# Designing a minibinder against FabZ

A phenylalanine on a loop of FabZ, a fatty acid synthesis enzyme here taken from Brumimicrobium, offers its ring to a 73-residue helical minibinder. Around it lie more hydrophobic loop residues, a helix bearing glutamates and a stretch of strand.

Target sequence: MESIISEHEIQNLLPQKAPFTMVSHLLSFDSESIKTGLNIEDHNIFIEEGCFNESGMIENIAQSIALHIGYRYQLLNIEAPLGYIGAVNKVQLFKRPKVNSEIVTVVNVIKEFMGVTLVEGKVLCNDEIMLTASMKTVLSET

Starting binder: ESEIDKLDKELKKLLEKIPDSDIKDIIKYAMDNYSFFEDFAKEDMSDPDADKPEEVSIFLRYQKSLLKFLKKQ

Computed backbone of the complex, before any changes:
Amino acid sequence: MESIISEHEIQNLLPQKAPFTMVSHLLSFDSESIKTGLNIEDHNIFIEEGCFNESGMIENIAQSIALHIGYRYQLLNIEAPLGYIGAVNKVQLFKRPKVNSEIVTVVNVIKEFMGVTLVEGKVLCNDEIMLTASMKTVLSET
Amino acid sequence: ESEIDKLDKELKKLLEKIPDSDIKDIIKYAMDNYSFFEDFAKEDMSDPDADKPEEVSIFLRYQKSLLKFLKKQ
């Protein structure tokens, strides 16, 4: 799994720090989407019965959105504002990834209006869908 | 008193016992990040016979995961 930036750089772009960081790789990026990676380690906060639970996958999607914003603003050489989760909708859980698996998360920006961003997120493990969700984020003014 | 309110109180109590640190600040942020779920979940839990939406179940599990982590500190 090859990352565009280091895990250290990802942590610097995110408000969530270790051990709460739920993204370790930036796999691809454009103006309307991001693909991230995470290795599911046994000490992760969201491990339950040897699996990464749905709350962890929602947090992984949320942090992927935060990374999309943070990386975009870094490329523009502008300080990124803080963001908050305003809504989580249409959550479908198919399967929980096991400890020592790698997940890939794809987030597509659907609509962006006045600091509110609507996205759709999908968590994959071994090309199999684990969870899908729609989310809205709200940016604060800096 | 809802289950979410009970877990929130327990989380805050344990967090207060942790010395000031980066870990303490990170968990405070994590608890605040989903505050909107708290209001939604309280409305759903007013009827004990009502089915909980998937989002409420995810928030309860989020609180339980944080609680488990804090008990190890």

Structures and effects alike are computed, with outcomes coming from interface scores rather than experiment. Each round mutates the binder and compares it with the working design, the best so far, which changes only where stated.

## Round 1: F69Q

The binder's F69, in helix 3, rests against the target's P19 and I45. What happens with glutamine there?

The variant ranks far worse and has no reliable modelled pose. A polar amide is probably a poor substitute for a ring on this hydrophobic patch.

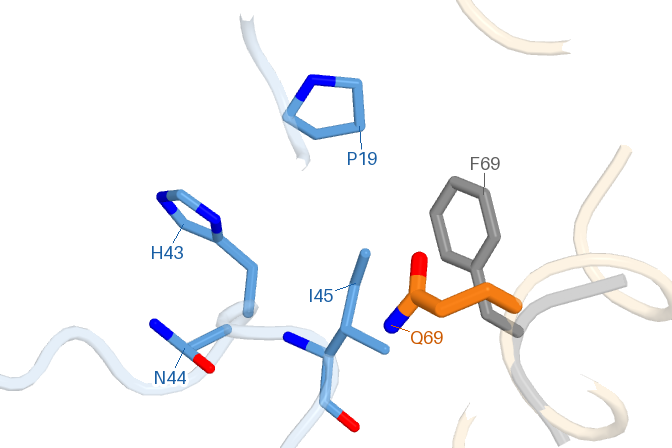
F69Q laid onto the earlier pose near target P19 and I45, with the old side chain gray, the new one orange and target residues blue. The close-ups each come from a single predicted structure, whose polar contacts are dashed; only those that persist from model to model count as bonds in the text.

## Round 2: S65D

One turn earlier, the binder's S65 touches target F46 and hydrogen-bonds to N53. How does aspartate compare?

It is far inferior by the score, and its placement is uncertain. The likely cost is burying a negative charge beside an aromatic ring.

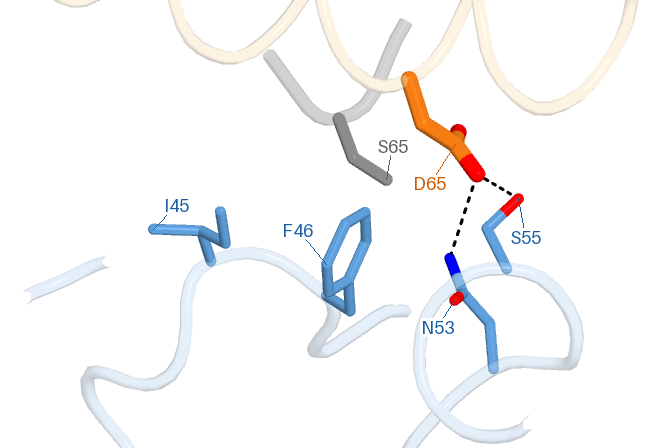
S65D with target I45, F46, N53 and S55.

## Round 3: Y62L and F69E

In helix 3, Y62 contacts target F20, F46 and S55, making a backbone hydrogen bond with the last, while F69 covers P19 and I45. What if they become leucine and glutamate?

Predicted binding is much weaker, with no dependable pose. Charge on the hydrophobic patch could explain this, although the two effects cannot be separated.

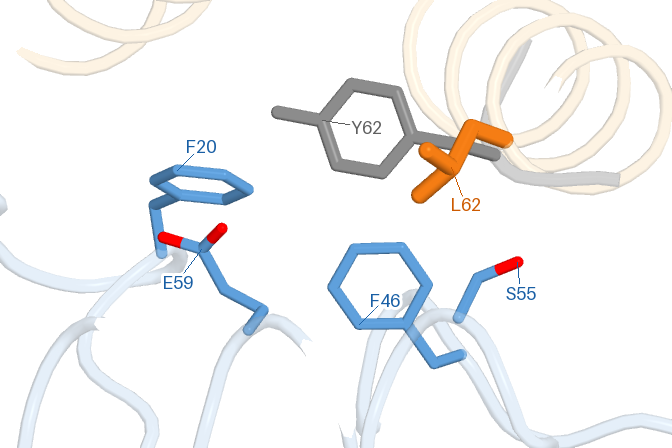
Y62L laid onto the earlier pose, with target F20, F46, S55 and E59.

## Round 4: A30R and Y62I

The binder's A30, in helix 2, lies against target F20, as does Y62, which also reaches F46 and S55. How do arginine and isoleucine fare?

Together they rank far worse, and the complex cannot be modelled with confidence. Arginine may crowd F20, or isoleucine may leave a gap where the ring was.

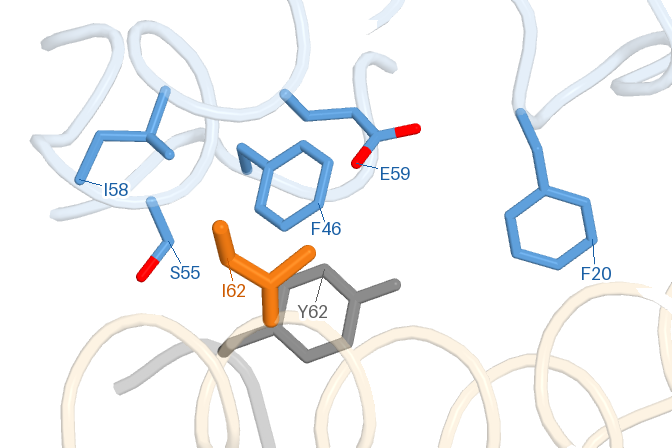
Y62I with target F20, F46, S55 and E59.

## Round 5: E55A

The binder's E55, in helix 3, leans on target V88. What does trimming it to alanine do?

The ranking is essentially unchanged. Alanine makes no lasting contact, while the binder's Y62 gains a hydrogen bond to target E59. The glutamate seems to contribute little at this stage.

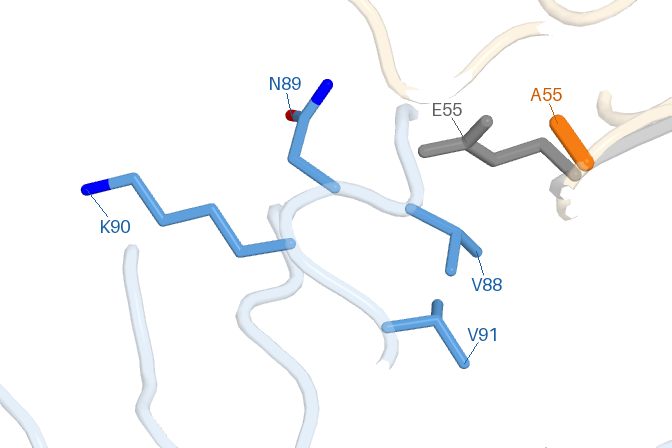
E55A with target V88, N89, K90 and V91.

## Round 6: R61P

From helix 3, R61 contacts target N53 and forms salt bridges with E48 and E54, near the like-charged R96. What follows from proline here?

The design is predicted to bind far more weakly and finds no convincing pose. Proline cannot make salt bridges and probably distorts the helix too.

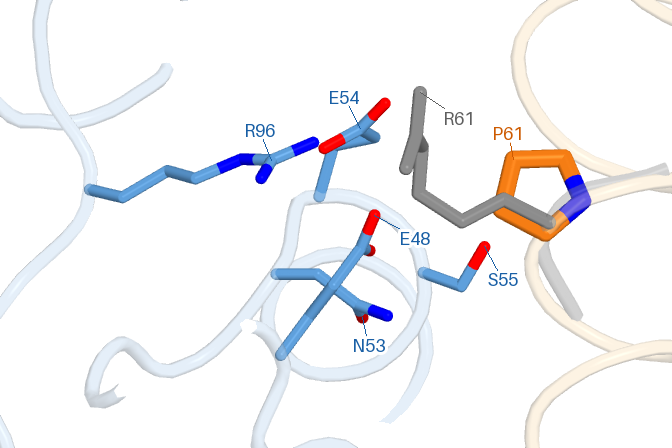
R61P with target E48, N53, E54 and R96.

## Round 7: K68H

The binder's K68, in helix 3, only grazes target I47. Does histidine make a difference?

By the score, the two are about level. Histidine has no persistent target contact, suggesting a peripheral position.

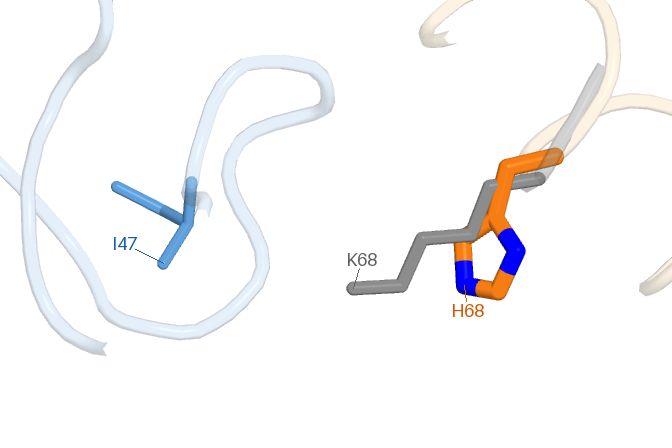
K68H beside target I47.

## Round 8: I26Y and F69L

In helix 2, I26 sits against target K17 and F20, while F69 in helix 3 meets P19 and I45. What comes of tyrosine at 26 and leucine at 69?

The pair is much inferior by the score and yields no trustworthy pose. Tyrosine may be too bulky, or leucine may cover too little of its patch.

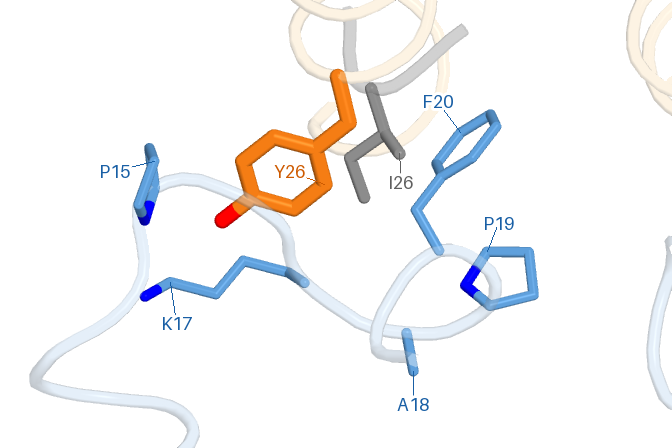
I26Y with target P15, K17, P19 and F20.

## Round 9: F37W

The binder's F37, in helix 2, contacts V88 on the target's strand. How does tryptophan fare there?

It ranks better, and F37W enters the working design. W37 keeps the V88 contact, and the binder's N33 gains a backbone-to-backbone hydrogen bond with target I85. Binder F36 loses touch with I85, and binder I58 with target I58. The larger ring may reseat helix 2 along the strand.

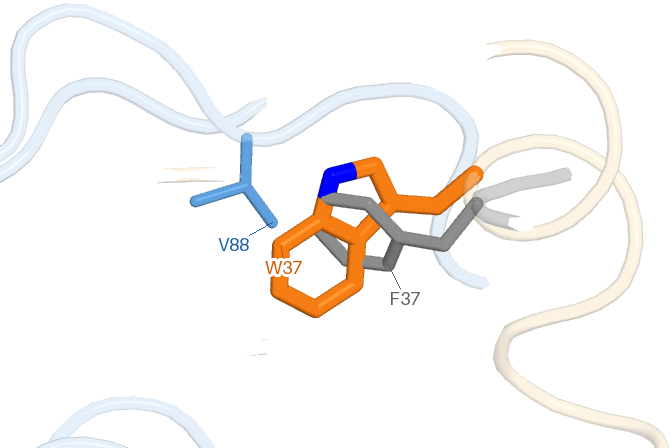
F37W beside target V88.

## Round 10: I26Q and N33Q

In helix 2, I26 contacts target K17 and F20, and N33 has its backbone bond to I85. What if both become glutamine?

The result is superior by the score, and both mutations are kept. Q26 hydrogen-bonds to the backbone of target P15 and K17 and lies against Q16, K17 and F20. Q33 retains the I85 bond and adds one to Q16. Target F20 now meets binder I27 and F69 instead of A30 and Y62. The long amides probably suit this loop's polar groups, though neither mutation can be credited alone.

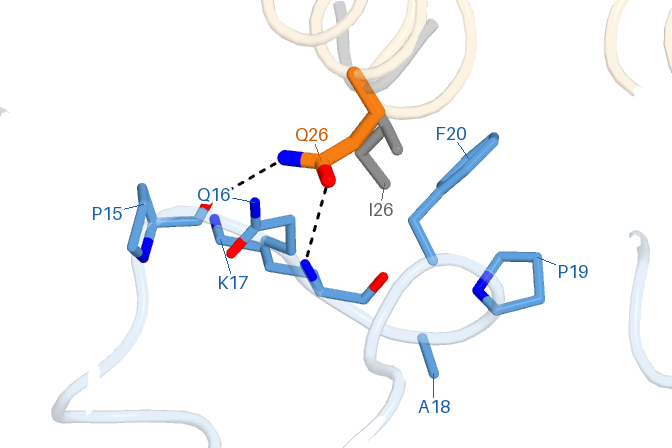
I26Q with target P15, Q16, K17 and F20.

## Round 11: E55R and F69G

By now the binder's E55 contacts target V88, N89 and V91 and hydrogen-bonds to the backbone of K90 and V91. F69 covers P19, F20 and I45. What do arginine and glycine do in their places?

The variant ranks far worse. R55 touches target A87 and hydrogen-bonds to N89 but sits near the positive K136, while G69 merely brushes I45. Binder D47 gains a salt bridge to K136 as other contacts shift. Losing the ring is a likely cause, and charge repulsion may add to it.

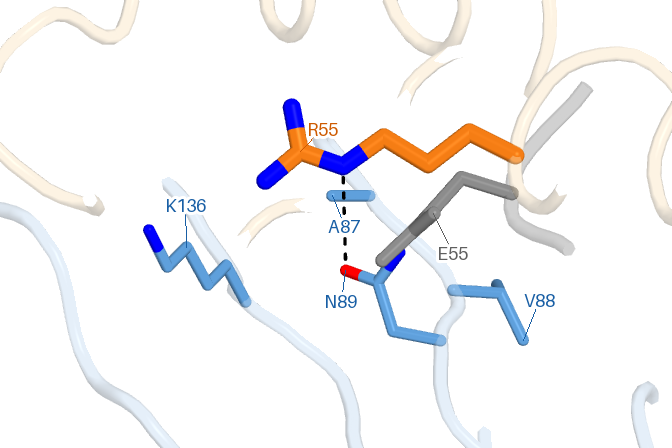
E55R with target A87, V88, N89 and K136, the old binder laid onto the new pose.

## Round 12: F69D

What happens when the binder's F69, against target P19, F20 and I45, becomes aspartate?

Binding is predicted to be far weaker, and no pose is reliable. A short, charged side chain presumably cannot cover this nonpolar surface.

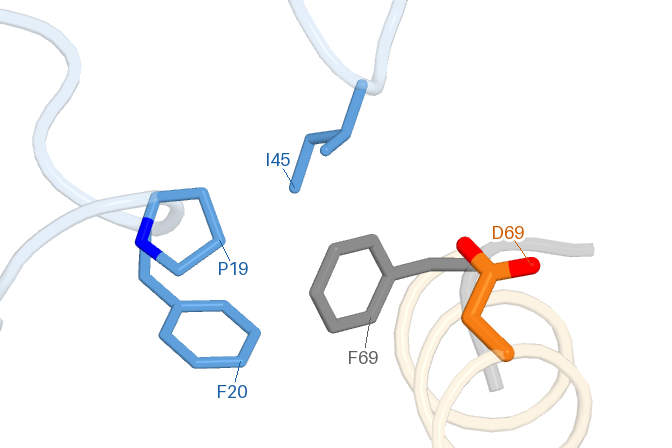
F69D with target P19, F20 and I45.

## Round 13: R61W

The binder's R61 still pairs with target E48 and E54 and touches N53. How does tryptophan compare?

It ranks much worse, leaving the binder's position uncertain. Tryptophan suits a helix far better than proline, so their shared loss of positive charge is a plausible explanation for both results.

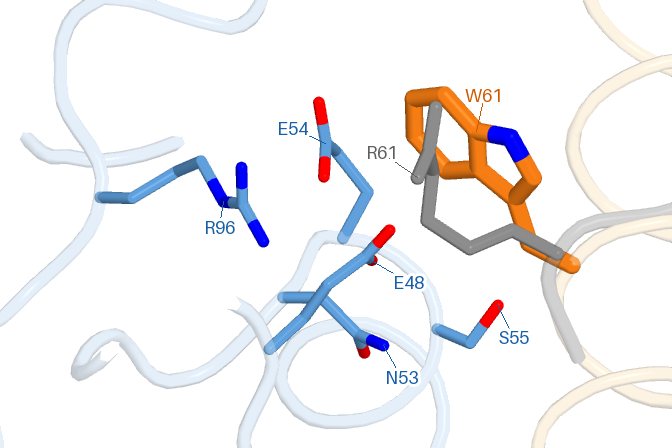
R61W with target E48, N53, E54 and R96.

## Round 14: I23L and I58K

In helix 2, I23 skims target P19 and F20. In helix 3, I58 nestles against target E54, S55 and V91, with a backbone hydrogen bond to S55. What if they become leucine and lysine?

This version is far inferior by the score and lacks a credible pose. Burying lysine's charge is the likelier cause, but neither mutation is tested alone.

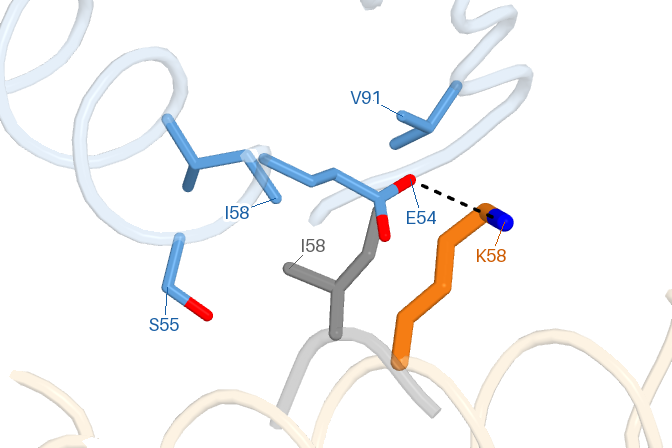
I58K with target E54, S55, I58 and V91.

## Round 15: F40D

The binder's F40, in helix 2, lies over target G86 and A87. What does aspartate do here?

The variant is predicted to bind more tightly, and F40D joins the working design. D40 makes only glancing contact with those residues, while K52, in a binder loop, gains a hydrogen bond to target N89. Removing the ring may let the binder settle, though the contacts do not fully explain the gain.

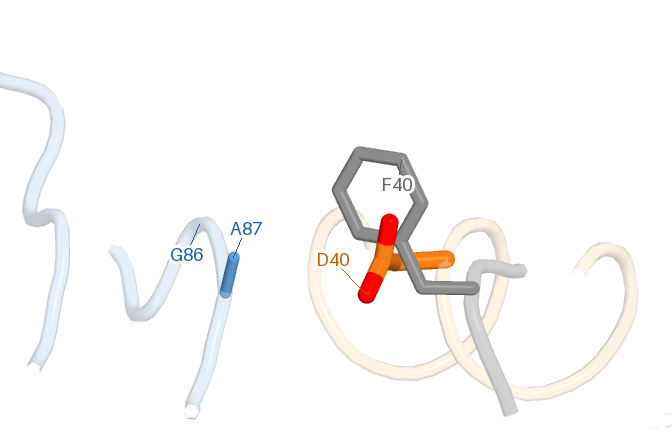
F40D with target G86 and A87.

## Round 16: D51E and Y62F

The binder's D51, in a loop, has no regular target partner. Y62 contacts target F46, S55 and E59 and hydrogen-bonds to the last two. How do glutamate and phenylalanine perform?

They rank far worse. E51 also makes no lasting contact. F62 keeps F46 and the backbone bond to S55 but loses E59, which bonds to binder Y34 instead. Binder Q33 loses its I85 bond, F36 leaves target Y84 and V138, and the E54 residues of the two chains come close. The missing hydroxyl is a plausible trigger, though D51E may contribute.

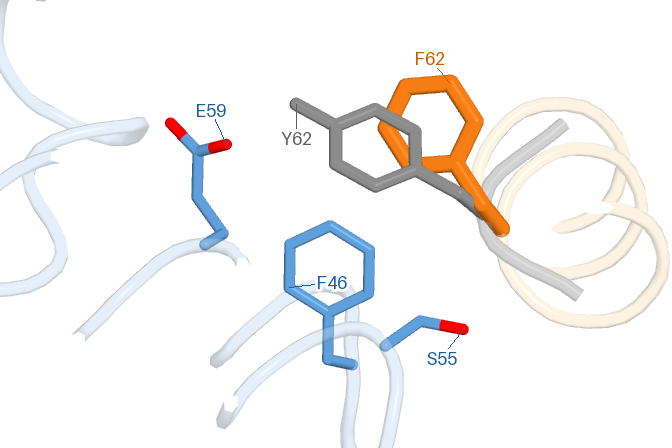
Y62F with target F46, S55 and E59.

## Round 17: S65V

What if the binder's S65, touching target F46 and hydrogen-bonded to N53, becomes valine?

The ranking barely moves. V65 loses the hydrogen bond but contacts both I45 and F46, and binder I58 regains target I58. Added nonpolar contact may offset the lost bond, which aspartate's charge could not do.

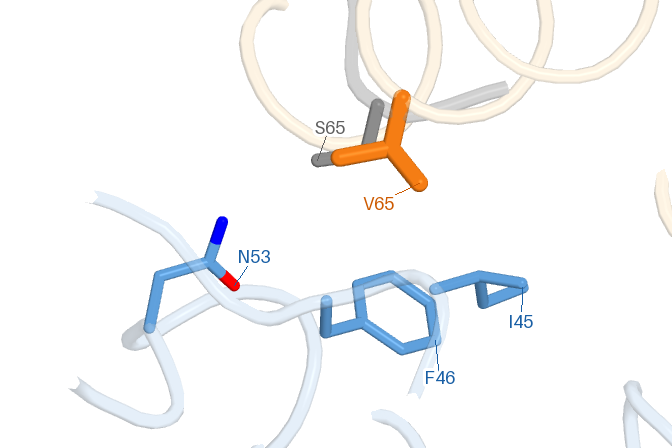
S65V with target I45, F46 and N53.

## What this target wants from a binder

The best design overall comes from round 15 and carries I26Q, N33Q, F37W and F40D. It ranks far better than the start, and its interface is predicted with confidence.

Final binder: ESEIDKLDKELKKLLEKIPDSDIKDQIKYAMDQYSFWEDDAKEDMSDPDADKPEEVSIFLRYQKSLLKFLKKQ

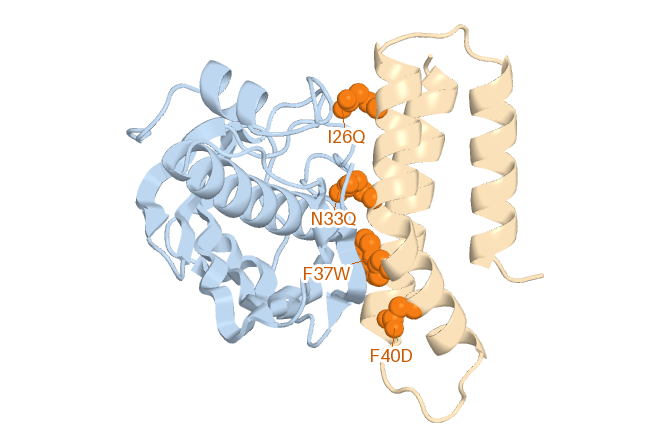
The final complex, with the target pale blue, the binder pale orange and side chains that differ from the start as orange spheres.

On helix 3, the predictions favor phenylalanine at 69 over target P19, F20 and I45, and arginine at 61 against target E48 and E54. Position 65 takes a small uncharged residue. Tyrosine at 62, bonded to target E59, and isoleucine at 58, against target V91, also look worth keeping, although they change only alongside other mutations. Alanine at 55 and histidine at 68 make little difference in the starting design.

On helix 2, the predictions favor tryptophan at 37 against target I85 and V88, and aspartate over phenylalanine at 40. They also favor the glutamine pair at 26 and 33, which in the final model hydrogen-bond to the target backbone at P15, K17, G83 and I85.

They argue against polar or charged side chains at binder position 69, negative charge at 65, and giving up the salt bridges at 61.